# Designing a minibinder against a phage neck terminator protein

The target is a phage neck terminator protein from Tissierellales, or possibly one domain of it.

Target sequence: MVIAIKEIRNAIVKGLYEYLGLIPIPIEDVQGKEPYPYITYNFISPYTQFRGQGNYQRDLVPSNDERFELDVEETLELQPQATVSINTYSKDKLEAQELAKKAMDWFKHVGWQYLYDNNIVVVSIEAFGDRTIHIVDYYENRIGFDVIIRFTDEIKRRIETIEIYDINTVIE

Starting minibinder: SREALREILRIMILAQAREVRRLRRAYIANLGSENDKQILRELQMARYILHVLKTIFRELFGEEELAEVEEEVEEDARHQ

Predicted complex (target, then binder):
């Protein structure tokens, strides 16, 4: 069972779209002609696992080797974090502020059950503010914030093959 | 005629708004698939075309008449 990072991304895009009515687009996919208002996202740090935050579990599972009946499977359960930068853009600064606020509210409270059901917990929201930049010949109103999320990941491996014969002599 | 041009642009705006809504649904339905980048590009182009049509309409007929067409777009979306 391998966690797909894009499943986390897809859940956020779907949930934000349902609440905002605008599809968040990856910042690398912004076209120069994107009509205002629009919203972008960027996974600045898509997977950060802190040492010492994992749990181990071991189970007996069917063997992949036909000479044996069981393997020992070790599951390491991890709680990695990701940082997602959310930015909104408009010719009207107030419009960008309102859209950013609405997006922030979704992460902060409105979307919590949906996020939880999709293996996402919001840890913190940081740096909400005016991120307006000067682009050569004009200013682009940009309001944004960073969301730190946490999700559960599992890493499995087979660590031992067990010959079931000894177990079966008791049962029979 | 001016009246004919207005009606043509109105029809184009309504049709383009429907196309944008169709592409939004398609993108969400295909998120994470091999096709999602292609659908996103199509959606972005469709949104740009709609923006251009509205800009032309605004320049020719003014903000008040554009607002009437935009209300039709919203009504159309509610009855899809």
């Amino acid at each position: 069972m391998v966690i797909a990072i894009k499943e986390i991304r897809n859940a956020i895009v779907k949930g934000l779209y349902e609440y905002l009515g605008l599809i968040p687009i990856p910042i690398e996919d912004v076209q120069g002609k994107e009509p205002y208002p629009y919203i972008t996202y960027n996974f600045i740090s898509p997977y950060t696992q802190f040492r010492g935050q994992g749990n181990y579990q071991r189970d007996l599972v069917p063997s992949n080797d036909e000479r044996f009946e069981l393997d020992v499977e070790e599951t390491l359960e991890l709680q990695p974090q990701a940082t997602v930068s959310i930015n909104t853009y408009s010719k009207d600064k107030l419009e960008a502020q309102e859209l950013a606020k609405k997006a922030m509210d979704w992460f902060k409270h409105v979307g919590w059950q949906y996020l939880y059901d999709n293996n996402i917990v919001v840890v913190s929201i940081e740096a909400f503010g005016d991120r307006t930049i000067h682009i050569v010949d004009y200013y682009e109103n940009r309001i944004g914030f960073d969301v730190i999320i946490r999700f559960t990941d599992e890493i499995k491996r087979r660590i031992e093959t067990i010959e079931i014969y000894d177990i079966n002599t008791v049962i029979e | 005629s001016r009246e004919a041009l207005r009606e043509i642009l109105r029809i184009m705006i309504l049709a383009q708004a429907r196309e944008v809504r169709r592409l939004r649904r398609a993108y969400i339905a295909n998120l994470g698939s091999e096709n999602d980048k292609q659908i996103l590009r199509e959606l972005q182009m469709a949104r740009y075309i709609l923006h251009v049509l509205k800009t032309i309409f605004r320049e020719l007929f003014g903000e008040e008449e554009l607002a009437e067409v935009e209300e039709e777009v919203e009504e159309d979306a509610r009855h899809q």

All structures and binding outcomes here come from computation, and none has been measured.

## 1. R24K and L43A

With R24K and L43A, the binder's predicted association with the target improves. In the binder's first helix, Lys24 lies against target Tyr17 and Ile23, as arginine did, and adds a hydrogen bond to the Gly21 backbone. In the second helix, Ala43 gives up leucine's marginal contact with Ile23, which binder Ile28 also stops touching. Neither change can be credited alone. This mutant becomes the current lead.

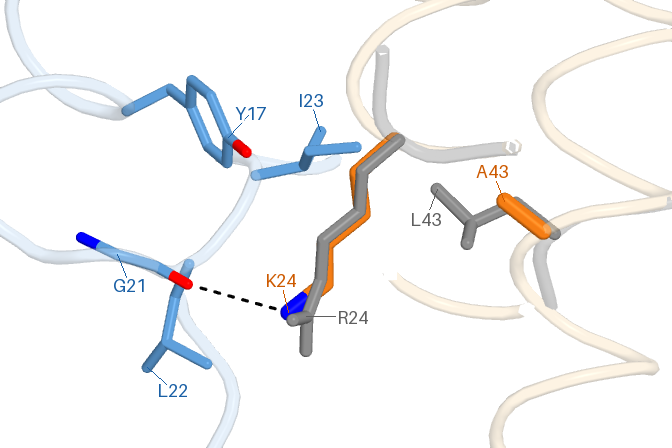
R24K and L43A near target Tyr17, Gly21, Leu22 and Ile23, with old side chains gray, new ones orange and target residues blue. These views use one predicted model apiece and draw its polar contacts as dashes; the discussion ignores those that don't recur across predictions.

## 2. Y48D

Y48D is predicted to make a far worse binder. Tyr48, in the second helix, rests against target Lys33. Aspartate might seem a natural partner for lysine, but this mutant yields no reliable bound structure. The broad ring probably supplies packing that a small carboxylate cannot. Tyrosine stays.

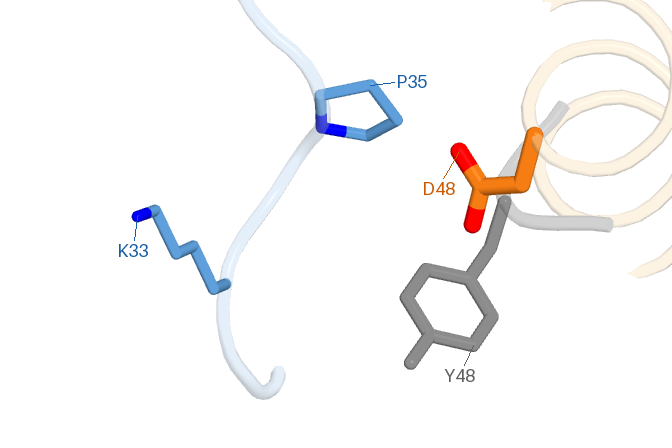
Y48D beside target Lys33 and Pro35.

## 3. D36E

D36E modifies the second helix, and computed affinity rises. Both acids form a salt bridge with target Arg9, while binder Gln44 now also nestles against target Glu34. Glutamate's extra methylene may ease the reach to Arg9, and it generally suits helices better. The change joins the current lead.

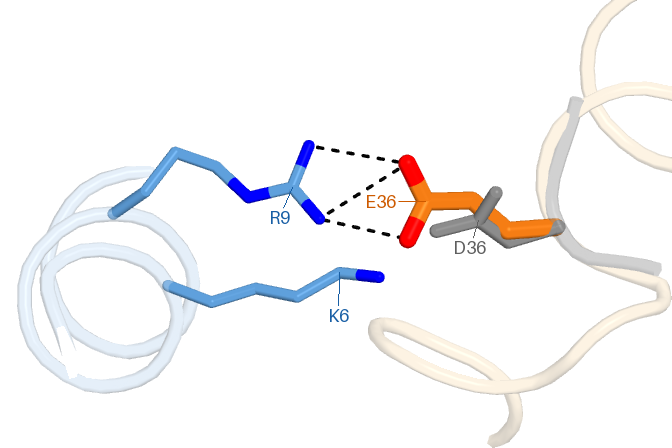
D36E with target Lys6 and Arg9.

## 4. Q44Y

The Q44Y mutant's affinity is estimated to be lower than the current lead's. Gln44, midway along the second helix, hydrogen-bonds to target Glu34 and the Asp29 backbone, and touches Gln31. Tyrosine trades these interactions for packing against Ile23 and Ile25 and a hydrogen bond to the Ile23 backbone, though it still touches Glu34. Binder Tyr48 also loses target Lys33. The slimmer amide apparently fits better and is retained.

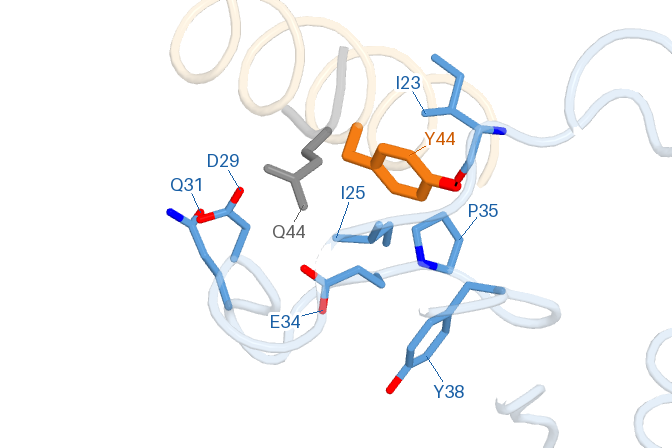
Q44Y among target Ile23, Ile25, Asp29, Gln31 and Glu34.

## 5. E71A

E71A leaves predicted affinity about level. This position lies in the third helix, and neither side chain makes a lasting contact with the target. The change is not adopted.

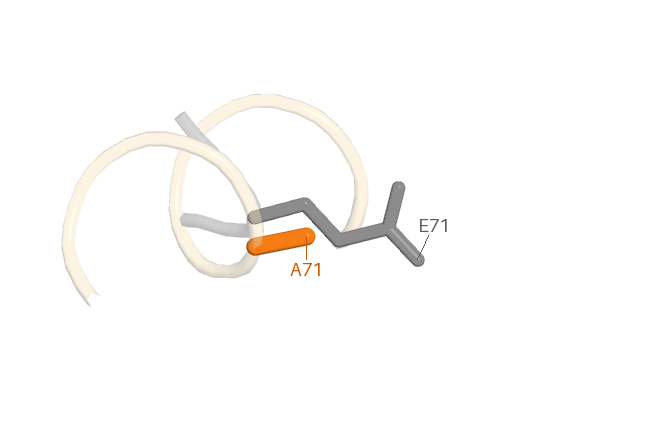
E71A, with no target residue close enough to draw.

## 6. M45E

With M45E, modelled binding seems to hold. Met45, in the second helix, has no persistent partner on the target, whereas glutamate forms a salt bridge with Lys33. Exposed ion pairs often barely repay the cost of shedding water, which may apply here. Methionine remains.

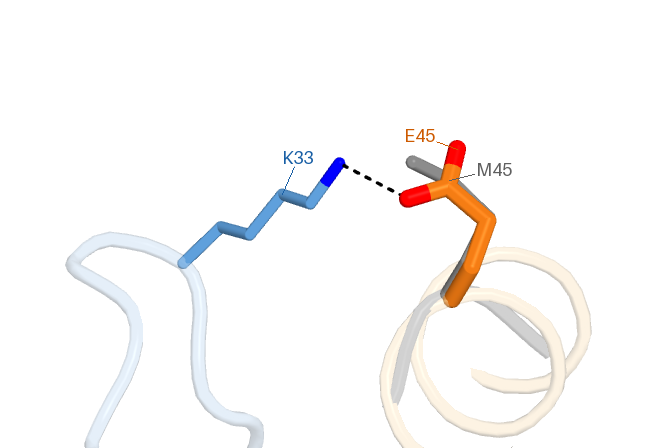
M45E beside target Lys33.

## 7. K24E

K24E probably makes a better binder, according to the prediction. Glu24 still lies against target Tyr17 and Ile23, but hydrogen-bonds to Tyr17 instead of the Gly21 backbone. Binder Ile28 gains contact with target Val13 and Ile23, while Gln44 packs less against Glu34. The benefit may come from removing the positive charge, and need not come from the new bond. The current lead now carries Glu24.

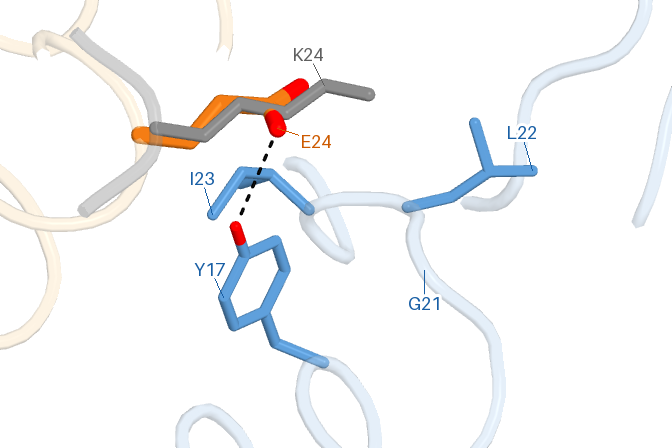
K24E near target Tyr17, Gly21, Leu22 and Ile23.

## 8. I28N

I28N alters the first helix, and predicted affinity falls. Ile28 covers target Val13, Lys14, Tyr17 and Ile23, a largely nonpolar patch. Asparagine keeps only Lys14 and Tyr17, and a new contact between binder Leu31 and target Lys14 does not compensate. The patch seems to favor a sizeable hydrophobic group, so isoleucine stays.

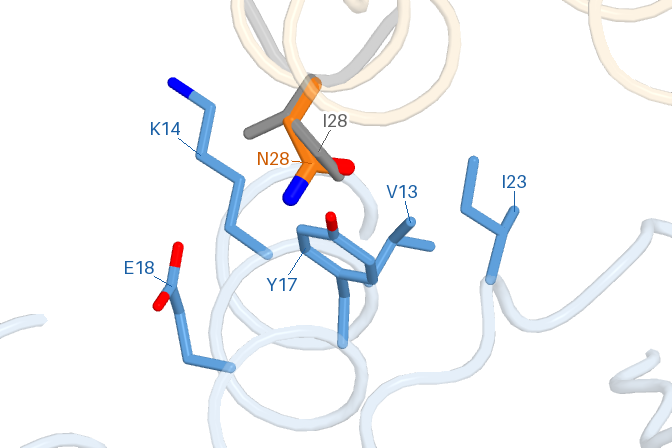
I28N facing target Val13, Lys14, Tyr17, Glu18 and Ile23.

## 9. L40E

For L40E, estimated affinity is below that of the current lead. Leu40, in the second helix, leans on target Asp29. Glutamate also touches it, but brings like charges together. Binder Gln44 loses its hydrogen bonds to the Asp29 backbone and Glu34, and binder Arg47 loses its bond to the Pro35 backbone. Leucine probably helps seat this helix, and is kept.

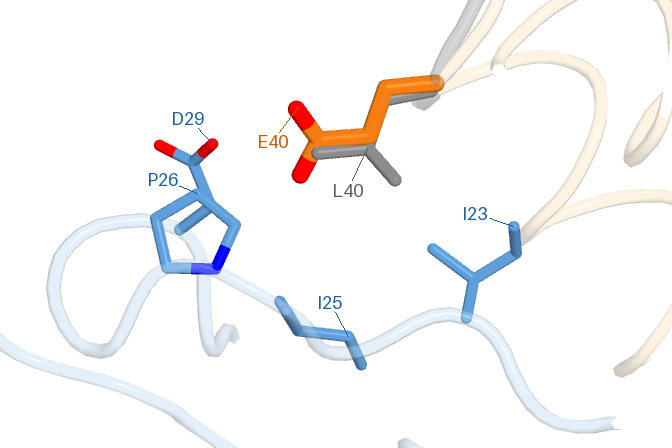
L40E near target Ile23, Ile25, Pro26 and Asp29.

## 10. K37R

K37R brings no clear shift in predicted affinity. From the second helix, arginine preserves lysine's salt bridge to target Asp29, though not its packing there. Either cation appears adequate, and lysine remains.

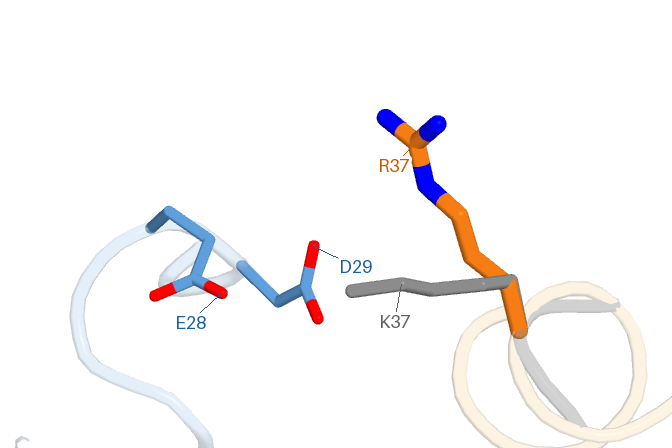
K37R with target Glu28 and Asp29.

## 11. E24F

With E24F, the computed association appears unchanged. Phenylalanine touches target Tyr17 and Ile23 but cannot make glutamate's hydrogen bond to Tyr17, and binder Gln44 regains packing against Glu34. That bond therefore looks dispensable, although the ring could be compensating. Glu24 stays.

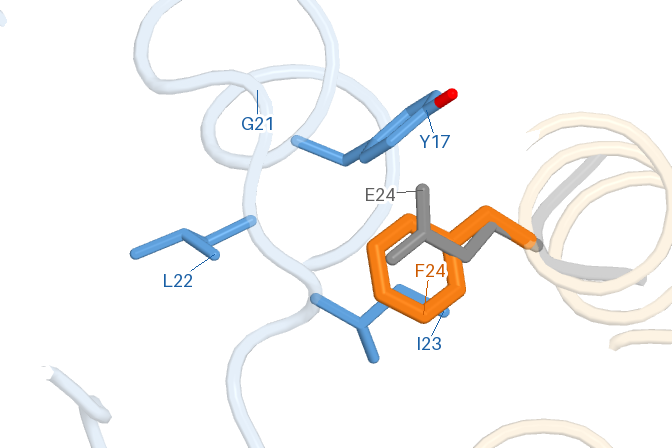
E24F near target Tyr17, Gly21, Leu22 and Ile23.

## 12. I28A

I28A is expected to give a worse binder. Alanine reaches only target Tyr17, abandoning Val13, Lys14 and Ile23, and binder Glu24 loses its hydrogen bond. Together with asparagine, this suggests that the site needs bulk as well as nonpolar character. The change is dropped.

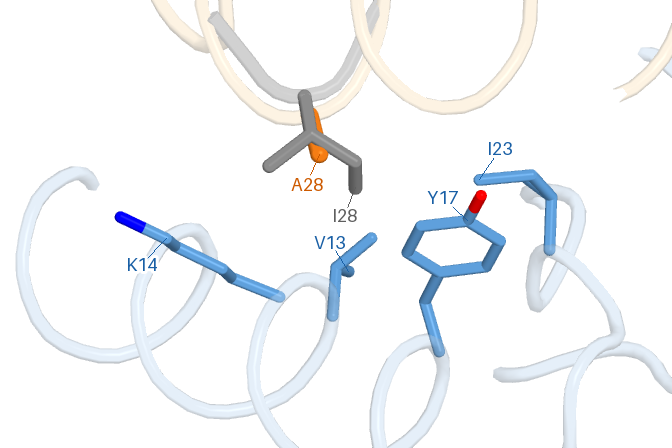
I28A facing target Val13, Lys14, Tyr17 and Ile23.

## 13. L40A

L40A shortens a side chain, and modelled affinity drops. Alanine no longer holds contact with target Asp29. Hydrogen bonds also vanish from binder Glu24 to Tyr17, Gln44 to the Asp29 backbone, and Arg47 to the Pro35 backbone. Since alanine is uncharged, repulsion alone cannot account for both results at this position. Leucine's bulk probably matters, and it stays.

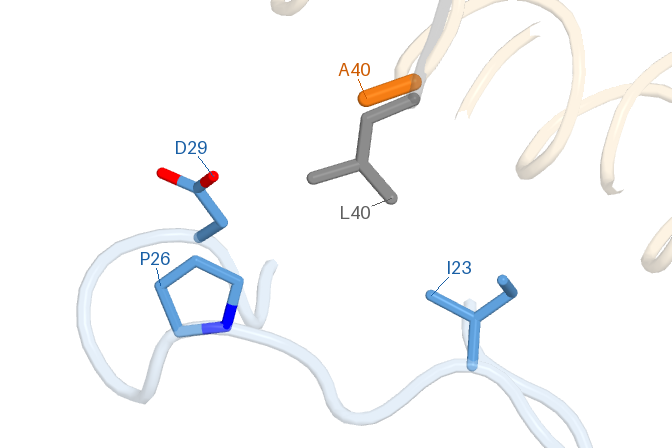
L40A near target Ile23, Pro26 and Asp29.

## 14. Y27F and I28T

The mutant combining Y27F and I28T has a lower estimated affinity than the current lead. In the first helix, Phe27 keeps tyrosine's contact with target Ile23 and adds Val13, while Thr28 retains only Tyr17. The earlier results at position 28 make threonine the likelier cause, but the changes are not separated. Neither is kept.

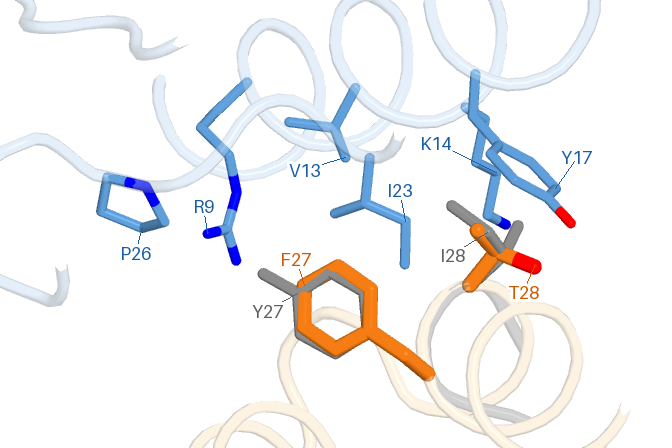
Y27F and I28T near target Val13, Lys14, Tyr17 and Ile23.

## 15. R47S

R47S leaves predicted affinity roughly where it was. Arg47, in the second helix, forms a salt bridge with target Glu34, hydrogen-bonds to the Pro35 and Pro37 backbones, and lies against Pro35. Serine merely grazes Pro35. The contacts do not explain why so much can go at so little cost. Arginine remains.

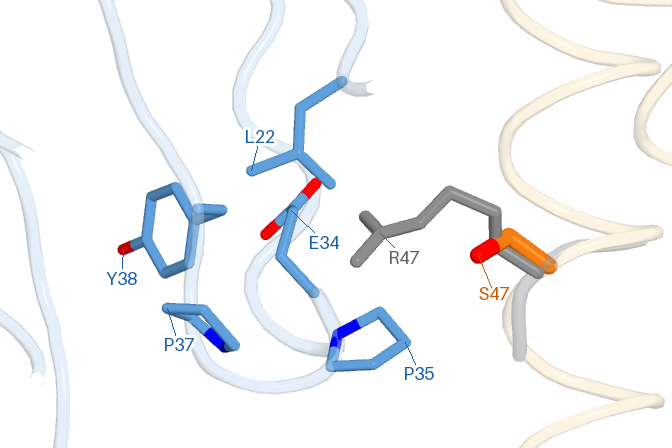
R47S near target Glu34, Pro35, Pro37 and Tyr38.

## 16. E24A

With E24A, predicted binding seems to hold. Alanine still touches target Tyr17 and Ile23, although the hydrogen bond goes and binder Ile28 loses Ile23. Glutamate, phenylalanine and alanine thus perform alike, suggesting that the earlier gain came from removing lysine. Glu24 is retained.

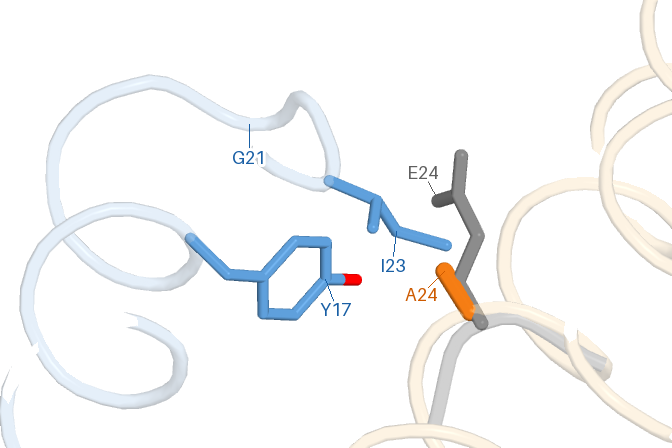
E24A near target Tyr17, Gly21 and Ile23.

## 17. Y27R and Y48V

Y27R with Y48V is predicted to make a much worse binder. Arg27 keeps contact with target Ile23 and adds a hydrogen bond to the Pro24 backbone. Val48 touches Pro35 instead of Lys33, and binder Glu24 loses its bond to Tyr17. The result echoes Y48D, although Arg27 may share responsibility. Both tyrosines stay.

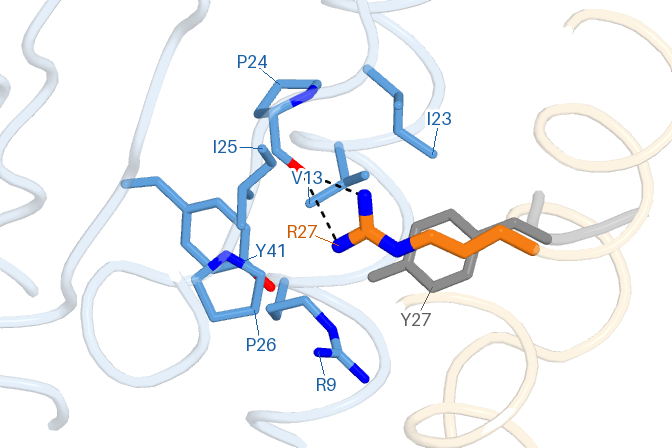
Y27R near target Val13, Ile23, Pro24 and Pro26.

## What this target wants

The best design is mutant 7, which carries R24E, D36E and L43A relative to the start. Its predicted binding is far better than the starting design's, and its interface is modelled with confidence.

Final sequence: SREALREILRIMILAQAREVRRLERAYIANLGSENEKQILREAQMARYILHVLKTIFRELFGEEELAEVEEEVEEDARHQ

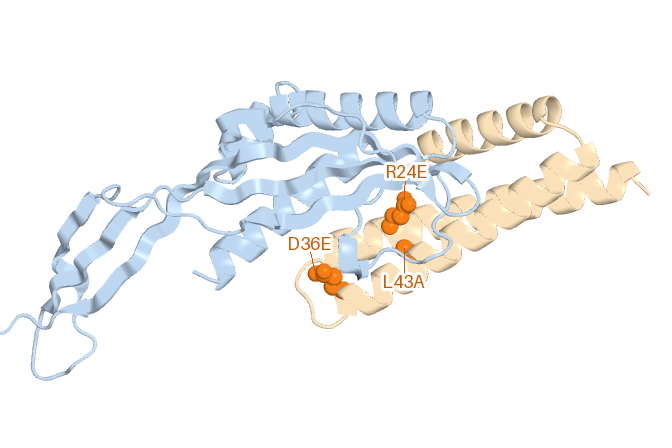
The final complex, with the target pale blue, the binder pale orange and side chains that differ from the start as orange spheres.

On the binder's first helix, the predictions favor a bulky hydrophobe, Ile28, over target Val13, Lys14, Tyr17 and Ile23. Position 24 accepts acidic, aromatic or small residues, with lysine less favored. Binder Tyr27 and Leu31 extend this face, but neither is tested alone.

On the second helix, they favor Glu36 opposite target Arg9, lysine or arginine at 37 opposite Asp29, Leu40 against Asp29, Gln44 bonding to Glu34 and the Asp29 backbone, and Tyr48 against Lys33. Arg47 is replaceable despite its contacts, and a salt bridge from position 45 adds no evident benefit.

The predictions argue against small or polar residues at 28, alanine or an acid at 40, and tyrosine at 44. Above all, they discourage replacing Tyr48, a change shared by both mutants with the largest computed losses.